# Mutating a minibinder against ribosomal-protein-alanine N-acetyltransferase

The target is ribosomal-protein-alanine N-acetyltransferase from Actinomycetota.

Target sequence: MEIAPLKKKDLRSIVAIEKASFPEPWSEALLRSELDAGESRRYTKAVIDKNIVGYLGLMFVDDEVHVNTLAVLPDARGKGVASRLLLDGIRASLERAAIHMTLEVAVTNEGAQGLYRRFGMAPVGVRRGYYAQGEDALVMWARDLDSEIECARRDVIAESLGLTL

Starting binder: MKKRPTKEELLKQGLEQFRELREEFPDEAMFQRHTDEEFLEALREAIESGAVRTYDSAEAFAWKLQAGRA

Co-folded model of the target and the binder:
């Protein structure tokens, strides 16, 4: 499995993953705008056997990193793809002194919430009715990702994937 | 160094960004779902809680409230 920068030539594949992953998929136009947004954004893909199987989009705001999107093809789930993307994303965030991570996730998405809890994220609030069909968003944060405790947490995750840090 | 924006300045900045996103993506349902007043209510809460304190965080809030989904 390889983690690499997401490029404009990848957008057709990414649109397909969006449609398979979200009830309100991002369009190619929105994805293109994110790739053109410069240094405030970092979009990466996960590749298995030359196929894009997932991607991560990050936005940097002051000392915070915001997860804008994270998706993995259904057939590639259970292979540590999302975890590998997040390990790379957090490494890059720390290199830019973005030490606090936040995101919004559907309250019904227990799988994603479980992933984020394993990375040290905790819920801090609910945004009601802001998704399609009135679905609520859970707001999650992980603070001080550069701390010894949080670094040790990610070392355990990386070891479980056969990675050495 | 940087002056801290007032609540009214943060509301203005966030609302401007919210409106710009709606205009940039007129065919994206997620950017069309909320009214100005619904957005401003959410932004006021974020300012009062301390989650939005800078012009950059007000702009990020406009984007994340509408499009963010992990």
């Amino acid at each position: 499995m390889e983690i690499a920068p997401l490029k404009k030539k990848d957008l057709r594949s990414i649109v397909a993953i969006e449609k398979a992953s979200f009830p309100e998929p991002w369009s190619e136009a929105l994805l293109r705008s994110e790739l053109d947004a410069g240094e405030s954004r970092r979009y990466t893909k996960a590749v298995i056997d030359k196929n894009i199987v997932g991607y991560l989009g990050l936005m940097f705001v002051d000392d915070e990193v915001h997860v804008n999107t994270l998706a993995v093809l259904p057939d590639a789930r259970g292979k540590g793809v999302a975890s590998r993307l997040l390990l790379d994303g957090i490494r890059a965030s720390l290199e830019r002194a973005a030490i606090h991570m936040t995101l919004e996730v559907a309250v019904t998405n227990e799988g994603a919430q479980g992933l984020y809890r394993r990375f040290g994220m905790a819920p801090v609030g609910v945004r009601r009715g802001y998704y399609a069909q009135g679905e609520d968003a859970l707001v999650m944060w992980a603070r001080d990702l550069d701390s010894e405790i949080e670094c040790a947490r990610r070392d355990v995750i990386a070891e479980s994937l056969g990675l050495t840090l | 160094m940087k002056k801290r924006p007032t609540k009214e300045e943060l509301l203005k900045q966030g609302l401007e960004q919210f409106r710009e996103l709606r205009e940039e993506f007129p065919d994206e349902a997620m950017f069309q779902r909320h009214t100005d007043e619904e957005f401003l209510e959410a932004l006021r809460e974020a300012i009062e809680s301390g989650a939005v304190r800078t012009y950059d965080s007000a702009e990020a809030f406009a984007w994340k409230l509408q499009a963010g989904r992990a």

None of these binders has been made or tested, so all structures and binding effects are computed predictions.

## Binder helices 2 and 4

What does R33H+H34Y do to the starting binder? Its R33 forms a salt bridge with target E24 and packs against A132, while its H34 grazes target G129 and Y130.

Prediction: The mutant comes out behind, so the starting binder remains the incumbent, the best design so far. H33 hydrogen-bonds to the backbone of target G129, and Y34 adds little. The lost salt bridge is a likely cost, since histidine is shorter than arginine and usually uncharged.

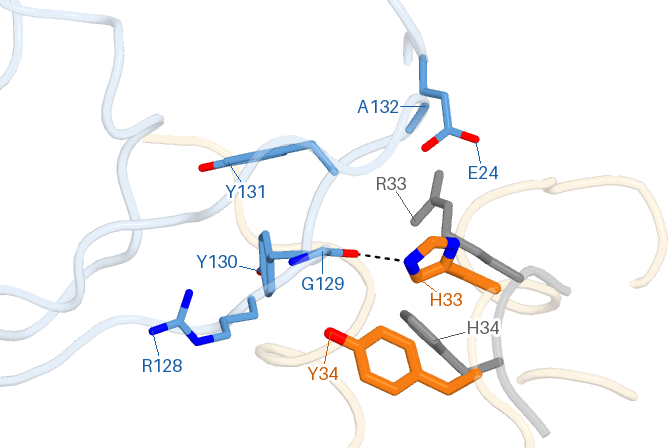
R33H+H34Y near target E24, G129 and Y130, with old side chains gray, new ones orange and target residues blue. Each close-up shows one of several predicted models, with close polar atoms joined by dashes; the text goes by what most predictions agree on, which may be fewer bonds.

How does W63Q fare? Binder W63, in helix 4, lies against target W26, E34 and N68 and hydrogen-bonds to E34.

Prediction: It is far inferior by the score, and no reliable bound structure emerges. Glutamine can donate a hydrogen bond, but probably cannot replace the broad aromatic surface.

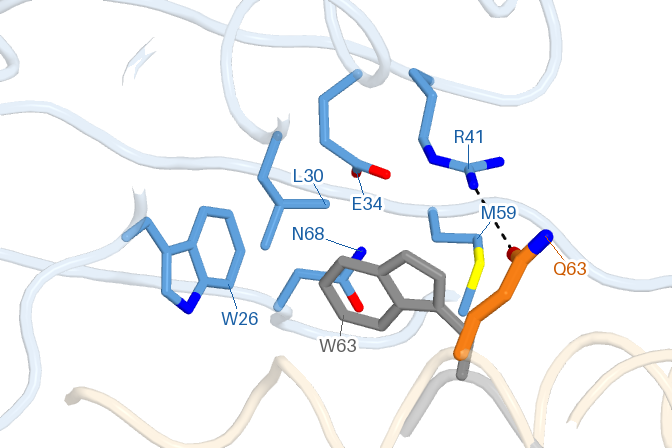
W63Q with target W26, E34 and N68.

What about E28D+L65F? Binder E28, in a loop, hydrogen-bonds to target S27, and binder L65, in helix 4, rests on target R127 and Y130.

Prediction: The effect is positive, and this mutant becomes the incumbent. D28 keeps the bond to S27, while F65 packs against R127 alone. A shorter acid may fix the loop more firmly, or a flat ring may suit the arginine, but the two changes cannot be separated.

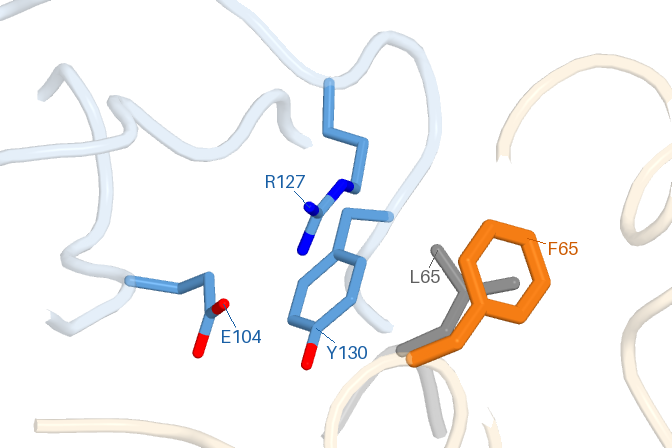
L65F with target E104, R127 and Y130.

Can the binder take F31Y+F61N? Its F31, in helix 2, contacts target L30, and its F61, in helix 4, contacts target R127.

Prediction: The mutant is expected to be a much weaker binder, with no dependable placement on the target. Both mutations add polarity, and losing the ring at 61 could also loosen the binder's own packing.

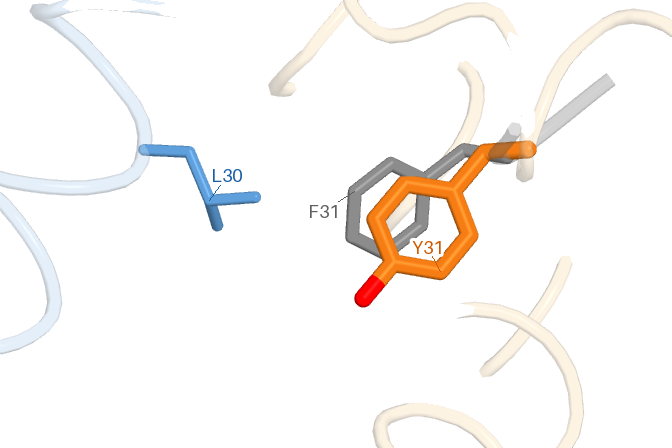
F31Y beside target L30.

## The C-terminal tail and nearby contacts

What follows from R69K+A70E in the tail? Binder R69 forms a salt bridge with target E18, packs among F22, W26 and Y131, and hydrogen-bonds to T69 and the N68 backbone. Binder A70 nestles against target V67, L103 and Y116, its backbone bonding to E104 and Y116.

Prediction: The pair is very harmful. K69 keeps the salt bridge but loses Y131 and T69, and E70 retains only a hydrogen bond to Y116. Lysine lacks arginine's flat head, and glutamate probably suits the snug, largely nonpolar site poorly.

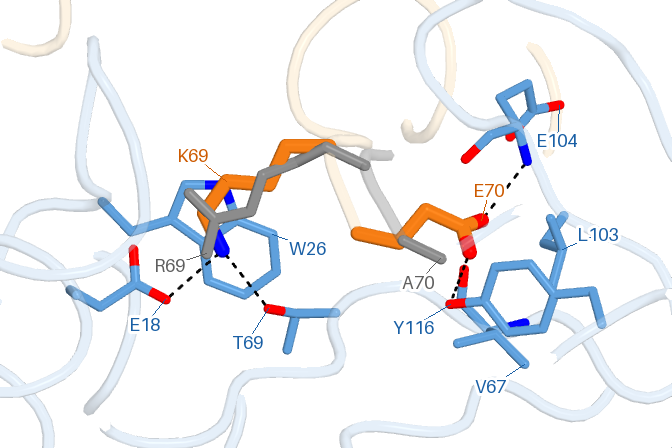
R69K+A70E among target E18, W26, V67, L103 and Y116.

What is the effect of H34L+A67P? Binder H34 only brushes target G129 and Y130, while the backbone of binder A67, at the end of helix 4, hydrogen-bonds to target W26.

Prediction: It is strongly negative, and the bound arrangement becomes uncertain. Proline may distort the turn into the tail, though H34L could contribute.

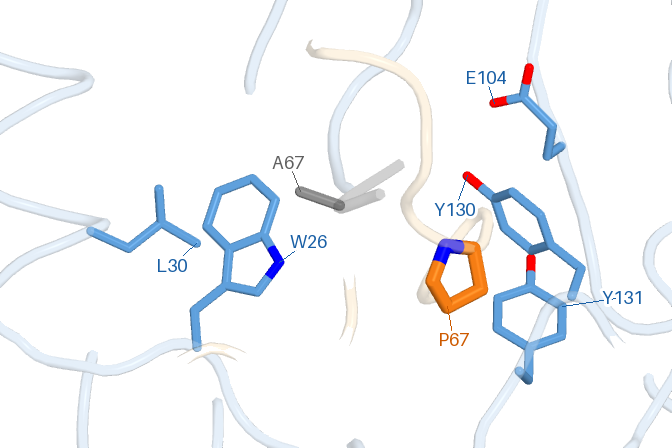
A67P laid onto the earlier design's pose, near target W26, L30 and Y130.

How does R53H+G68V compare? Binder R53, in a loop, makes glancing contact with target D63 and E64, and binder G68 bonds through its backbone to target Y130.

Prediction: The mutant is inferior by the score. H53 skims target D62, while V68 packs against target N68, E104 and Y130 and adds a backbone bond to Y131. These gains do not explain the result. The tail may need glycine's flexibility, or the arginine may have helped near the acidic residues.

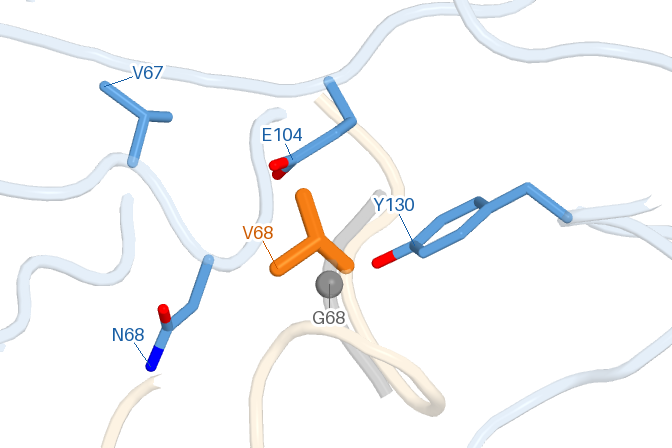
G68V with target N68, E104 and Y130.

And G68I+R69V? These replace the binder glycine bonded to target Y130 and the arginine that reaches target E18.

Prediction: The mutant falls far behind, without a trustworthy bound structure. Valine can neither reach E18 nor pair with its charge, and consecutive branched residues probably stiffen the tail.

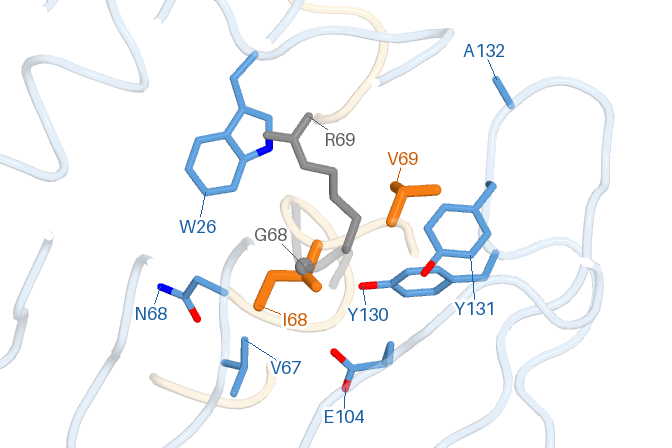
G68I+R69V laid onto the earlier design's pose, near target W26, N68 and Y130.

What does R33Y do on its own? In the incumbent, R33 pairs with target E24 and lies against Y131 and A132.

Prediction: Much weaker binding is expected, and the model finds no convincing placement. This single mutation shows that the position matters, most likely through arginine's charge and reach.

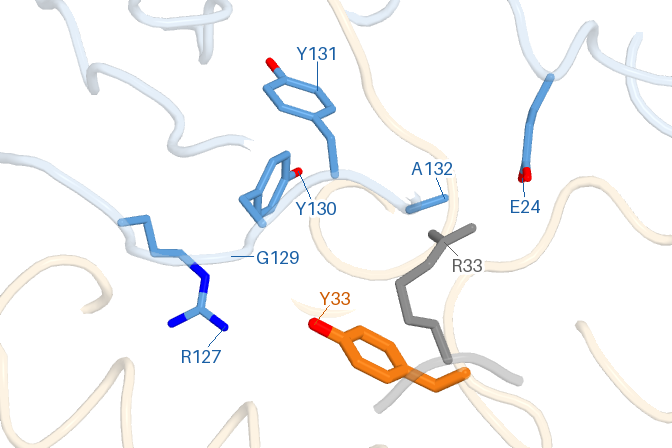
R33Y with target E24, Y131 and A132.

What happens with R69E alone? Binder R69 extends past target F22, W26 and Y131 to its salt bridge with E18.

Prediction: The effect is sharply negative, with no well-defined complex. Reversing the charge presumably turns attraction to E18 into repulsion.

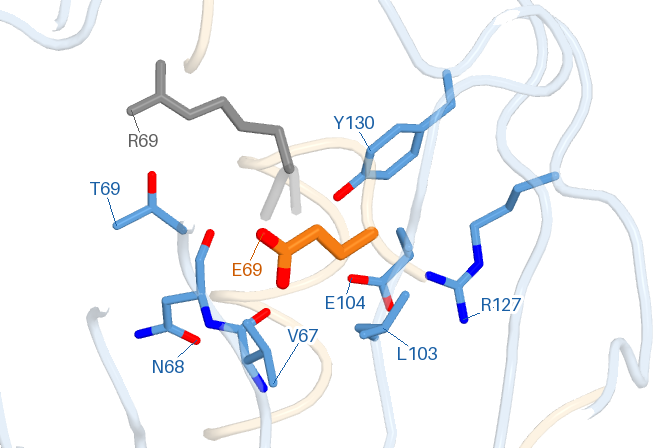
R69E laid onto the earlier design's pose, near target N68, T69 and E104.

Where does F25Y+A67F land? Binder F25, in a loop, packs against target L30 and S33, and binder A67 makes its backbone bond to target W26.

Prediction: It lands well behind the incumbent. Y25 trades its packing for a hydrogen bond to S33. F67 presses on W26 and L30, while binder W63 loses contact with target W26 and N68, suggesting that the new ring crowds it out.

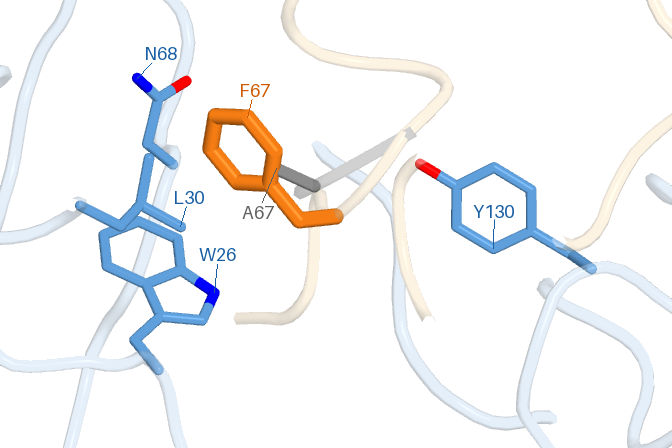
A67F with target W26, L30 and N68.

How about F65A+A67D? Binder F65 covers target R127, and binder A67 sits by target W26.

Prediction: These mutations are very harmful together, leaving the binding mode unresolved. One removes a ring and the other puts a charge beside nonpolar groups; either could be responsible.

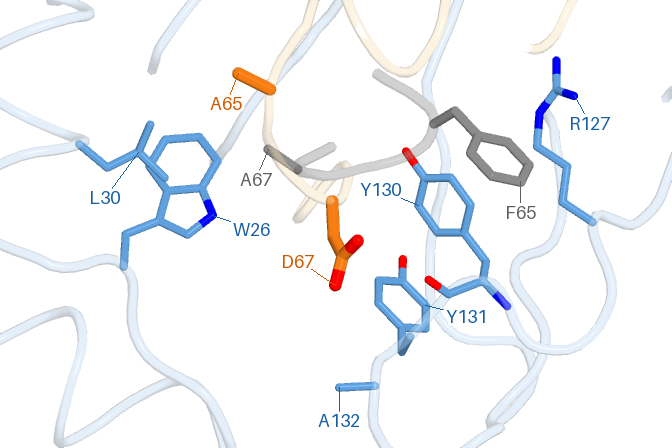
F65A+A67D near target W26, L30, R127 and Y130.

## Side chains of helices 3 and 4

What comes of F61Y+W63F? Binder F61 leans on target R127, and binder W63 packs against target W26, E34 and N68, with a hydrogen bond to E34.

Prediction: The mutant comes out ahead and takes over as incumbent. F63 keeps the packing without the hydrogen bond, and Y61 now only grazes R127. Given W63Q, the ring at 63 seems to matter more than the bond. Binder F25 and D28 also gain contacts around target S27, A29 and L30, but neither mutation can be credited alone.

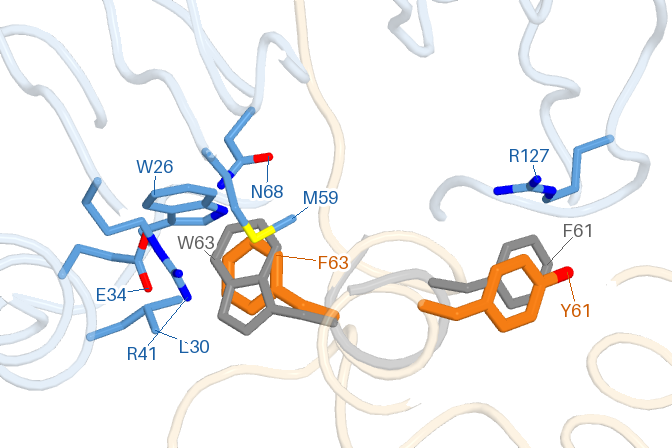
F61Y+W63F with target W26, E34, N68 and R127.

What does A46W change? Binder A46, in helix 3, has no lasting contact with the target.

Prediction: The mutation is helpful and is carried forward in a new incumbent. W46 reaches target R127, where its broad ring plausibly makes a cation–π interaction. Binder Y61 also gains a hydrogen bond to target E64.

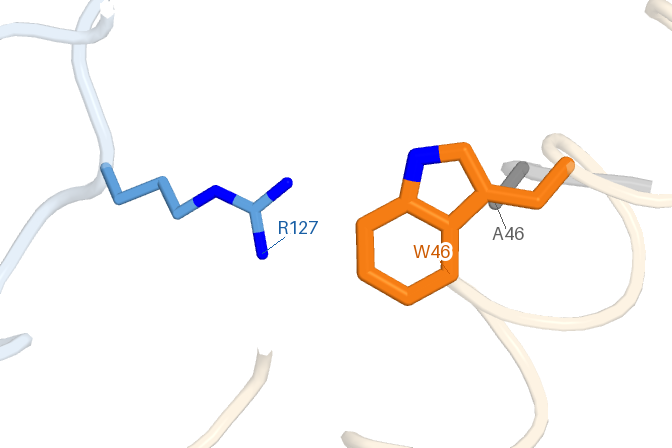
A46W beside target R127.

## The rim and the contacts around binder K64

How does A29R+T54I perform? Binder A29, in helix 2, is at the fringe of target E24, and binder T54, in a loop, at the fringe of target D62.

Prediction: It is far inferior by the score. Both new side chains remain marginal, and R29 forms no salt bridge. Binder R69 loses its bond to the backbone of target E24, but the contacts hardly account for so large a drop.

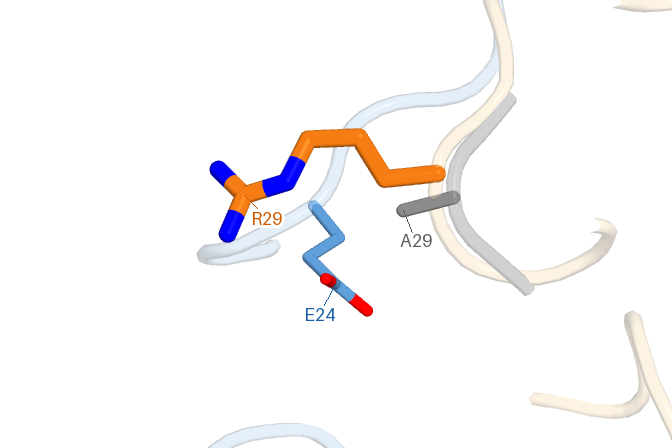
A29R near target E24.

What results from W46L+K64R? Binder W46 rests on target R127. Binder K64, in helix 4, forms a salt bridge with target E104, packs against H66 and bonds through its backbone to Y130.

Prediction: A weaker binder is expected. L46 hardly reaches R127. R64 keeps the salt bridge and adds hydrogen bonds to target H66 and T102, but approaches the like-charged R127. That repulsion or the missing tryptophan could explain the decline.

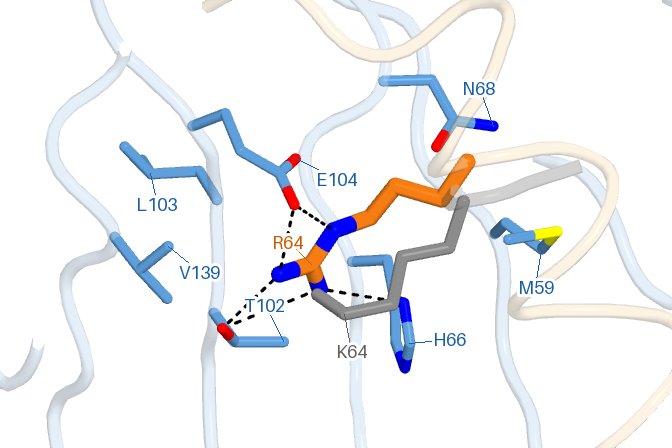
K64R with target H66, T102, L103 and E104.

And D56R+K64R? Binder D56, in helix 4, makes no steady contact, while K64 pairs with target E104.

Prediction: The pair is harmless, scoring about level, and the incumbent stays. R56 makes no steady contact either, and R64 again bonds to target H66, T102 and E104. Either basic residue seems acceptable at 64, which points tentatively to W46L as the previous mutant's problem.

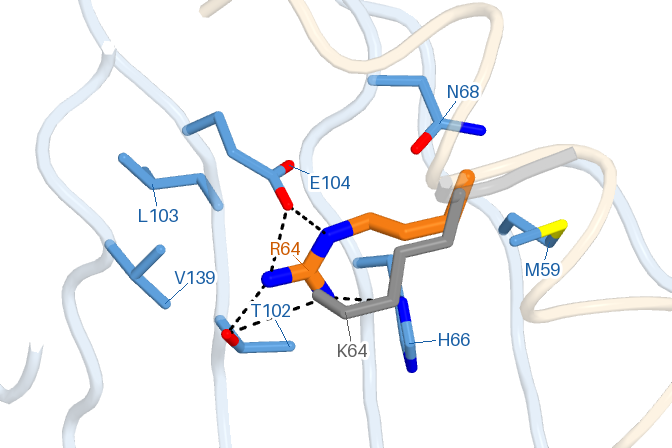
K64R, from D56R+K64R, with target H66, T102 and E104.

What does A29R+Q66W bring? Binder A29 skims target E24, and binder Q66, in helix 4, skims target Y130.

Prediction: The effect is negative. Neither larger side chain makes more than slight contact, so the interface offers no clear explanation. Both mutants carrying A29R trail the incumbent, but it is never tried alone.

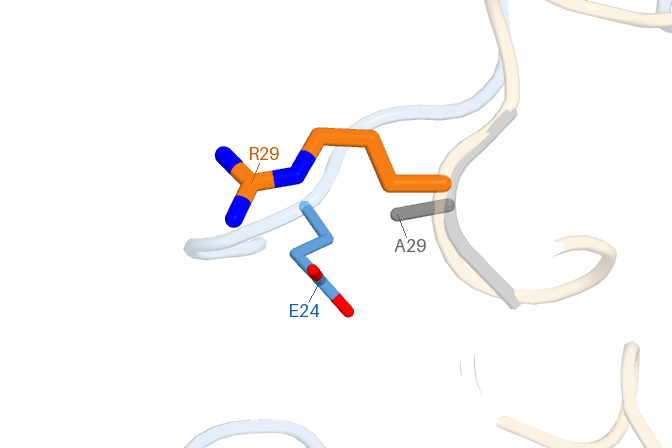
A29R, from A29R+Q66W, near target E24.

How does R33V+F65V turn out? Binder R33 pairs with target E24, bonds to the Y130 backbone and packs against Y131 and A132. Binder F65 now only brushes target R127 and Y130.

Prediction: The mutant comes out far behind. V65 contacts R127, and V33 keeps the packing but loses the salt bridge and hydrogen bond. This fits the other replacements of R33, although valine also favors helices poorly at either position.

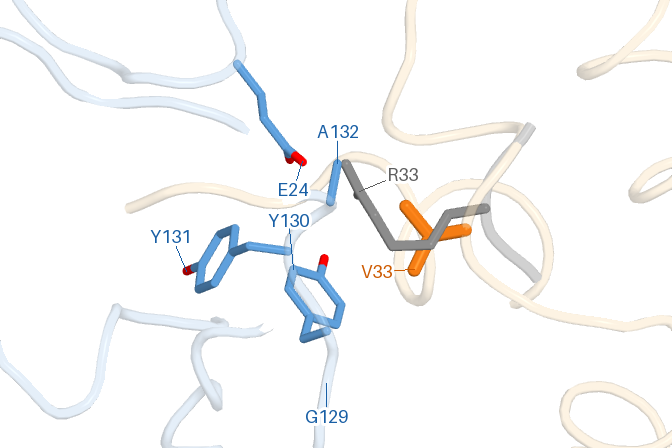
R33V with target E24, Y130, Y131 and A132.

## What this target wants from a binder

The best design carries E28D+A46W+F61Y+W63F+L65F. It is predicted to bind far better than the starting binder, and its interface is modelled with confidence.

Final binder: MKKRPTKEELLKQGLEQFRELREEFPDDAMFQRHTDEEFLEALREWIESGAVRTYDSAEAYAFKFQAGRA

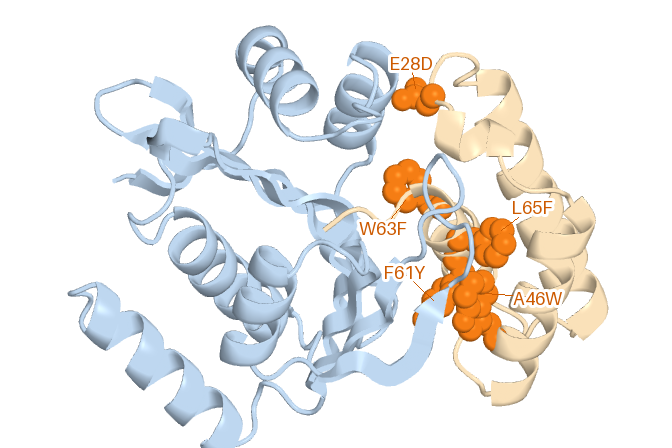
The final complex, with the target pale blue, the binder pale orange and side chains that differ from the start as orange spheres.

The predictions favor positive charges facing the target's glutamates: binder R69 with E18, R33 with E24, and lysine or arginine at 64 with E104. They favor small residues around R69, with A67 and G68 leaving the backbone to bond near target Y130 and Y131, and A70 fitting against target V67, L103 and Y116.

They also favor aromatic rings: phenylalanine at binder position 63 against target W26, tryptophan at 46 against target R127, and tyrosine at 61 by target E64 and H66. On the other flank, the favored design keeps F25 and F31 against target L30 and has D28 bonded to target S27.

The predictions argue against replacing R33 or R69 and against swapping the ring at 63 for a small polar group. Bulk or acidic side chains at 67, 68 and 70, and larger residues at the rim, also look unpromising, though that evidence comes from paired mutations. Extra contacts alone do not guarantee a better predicted binder.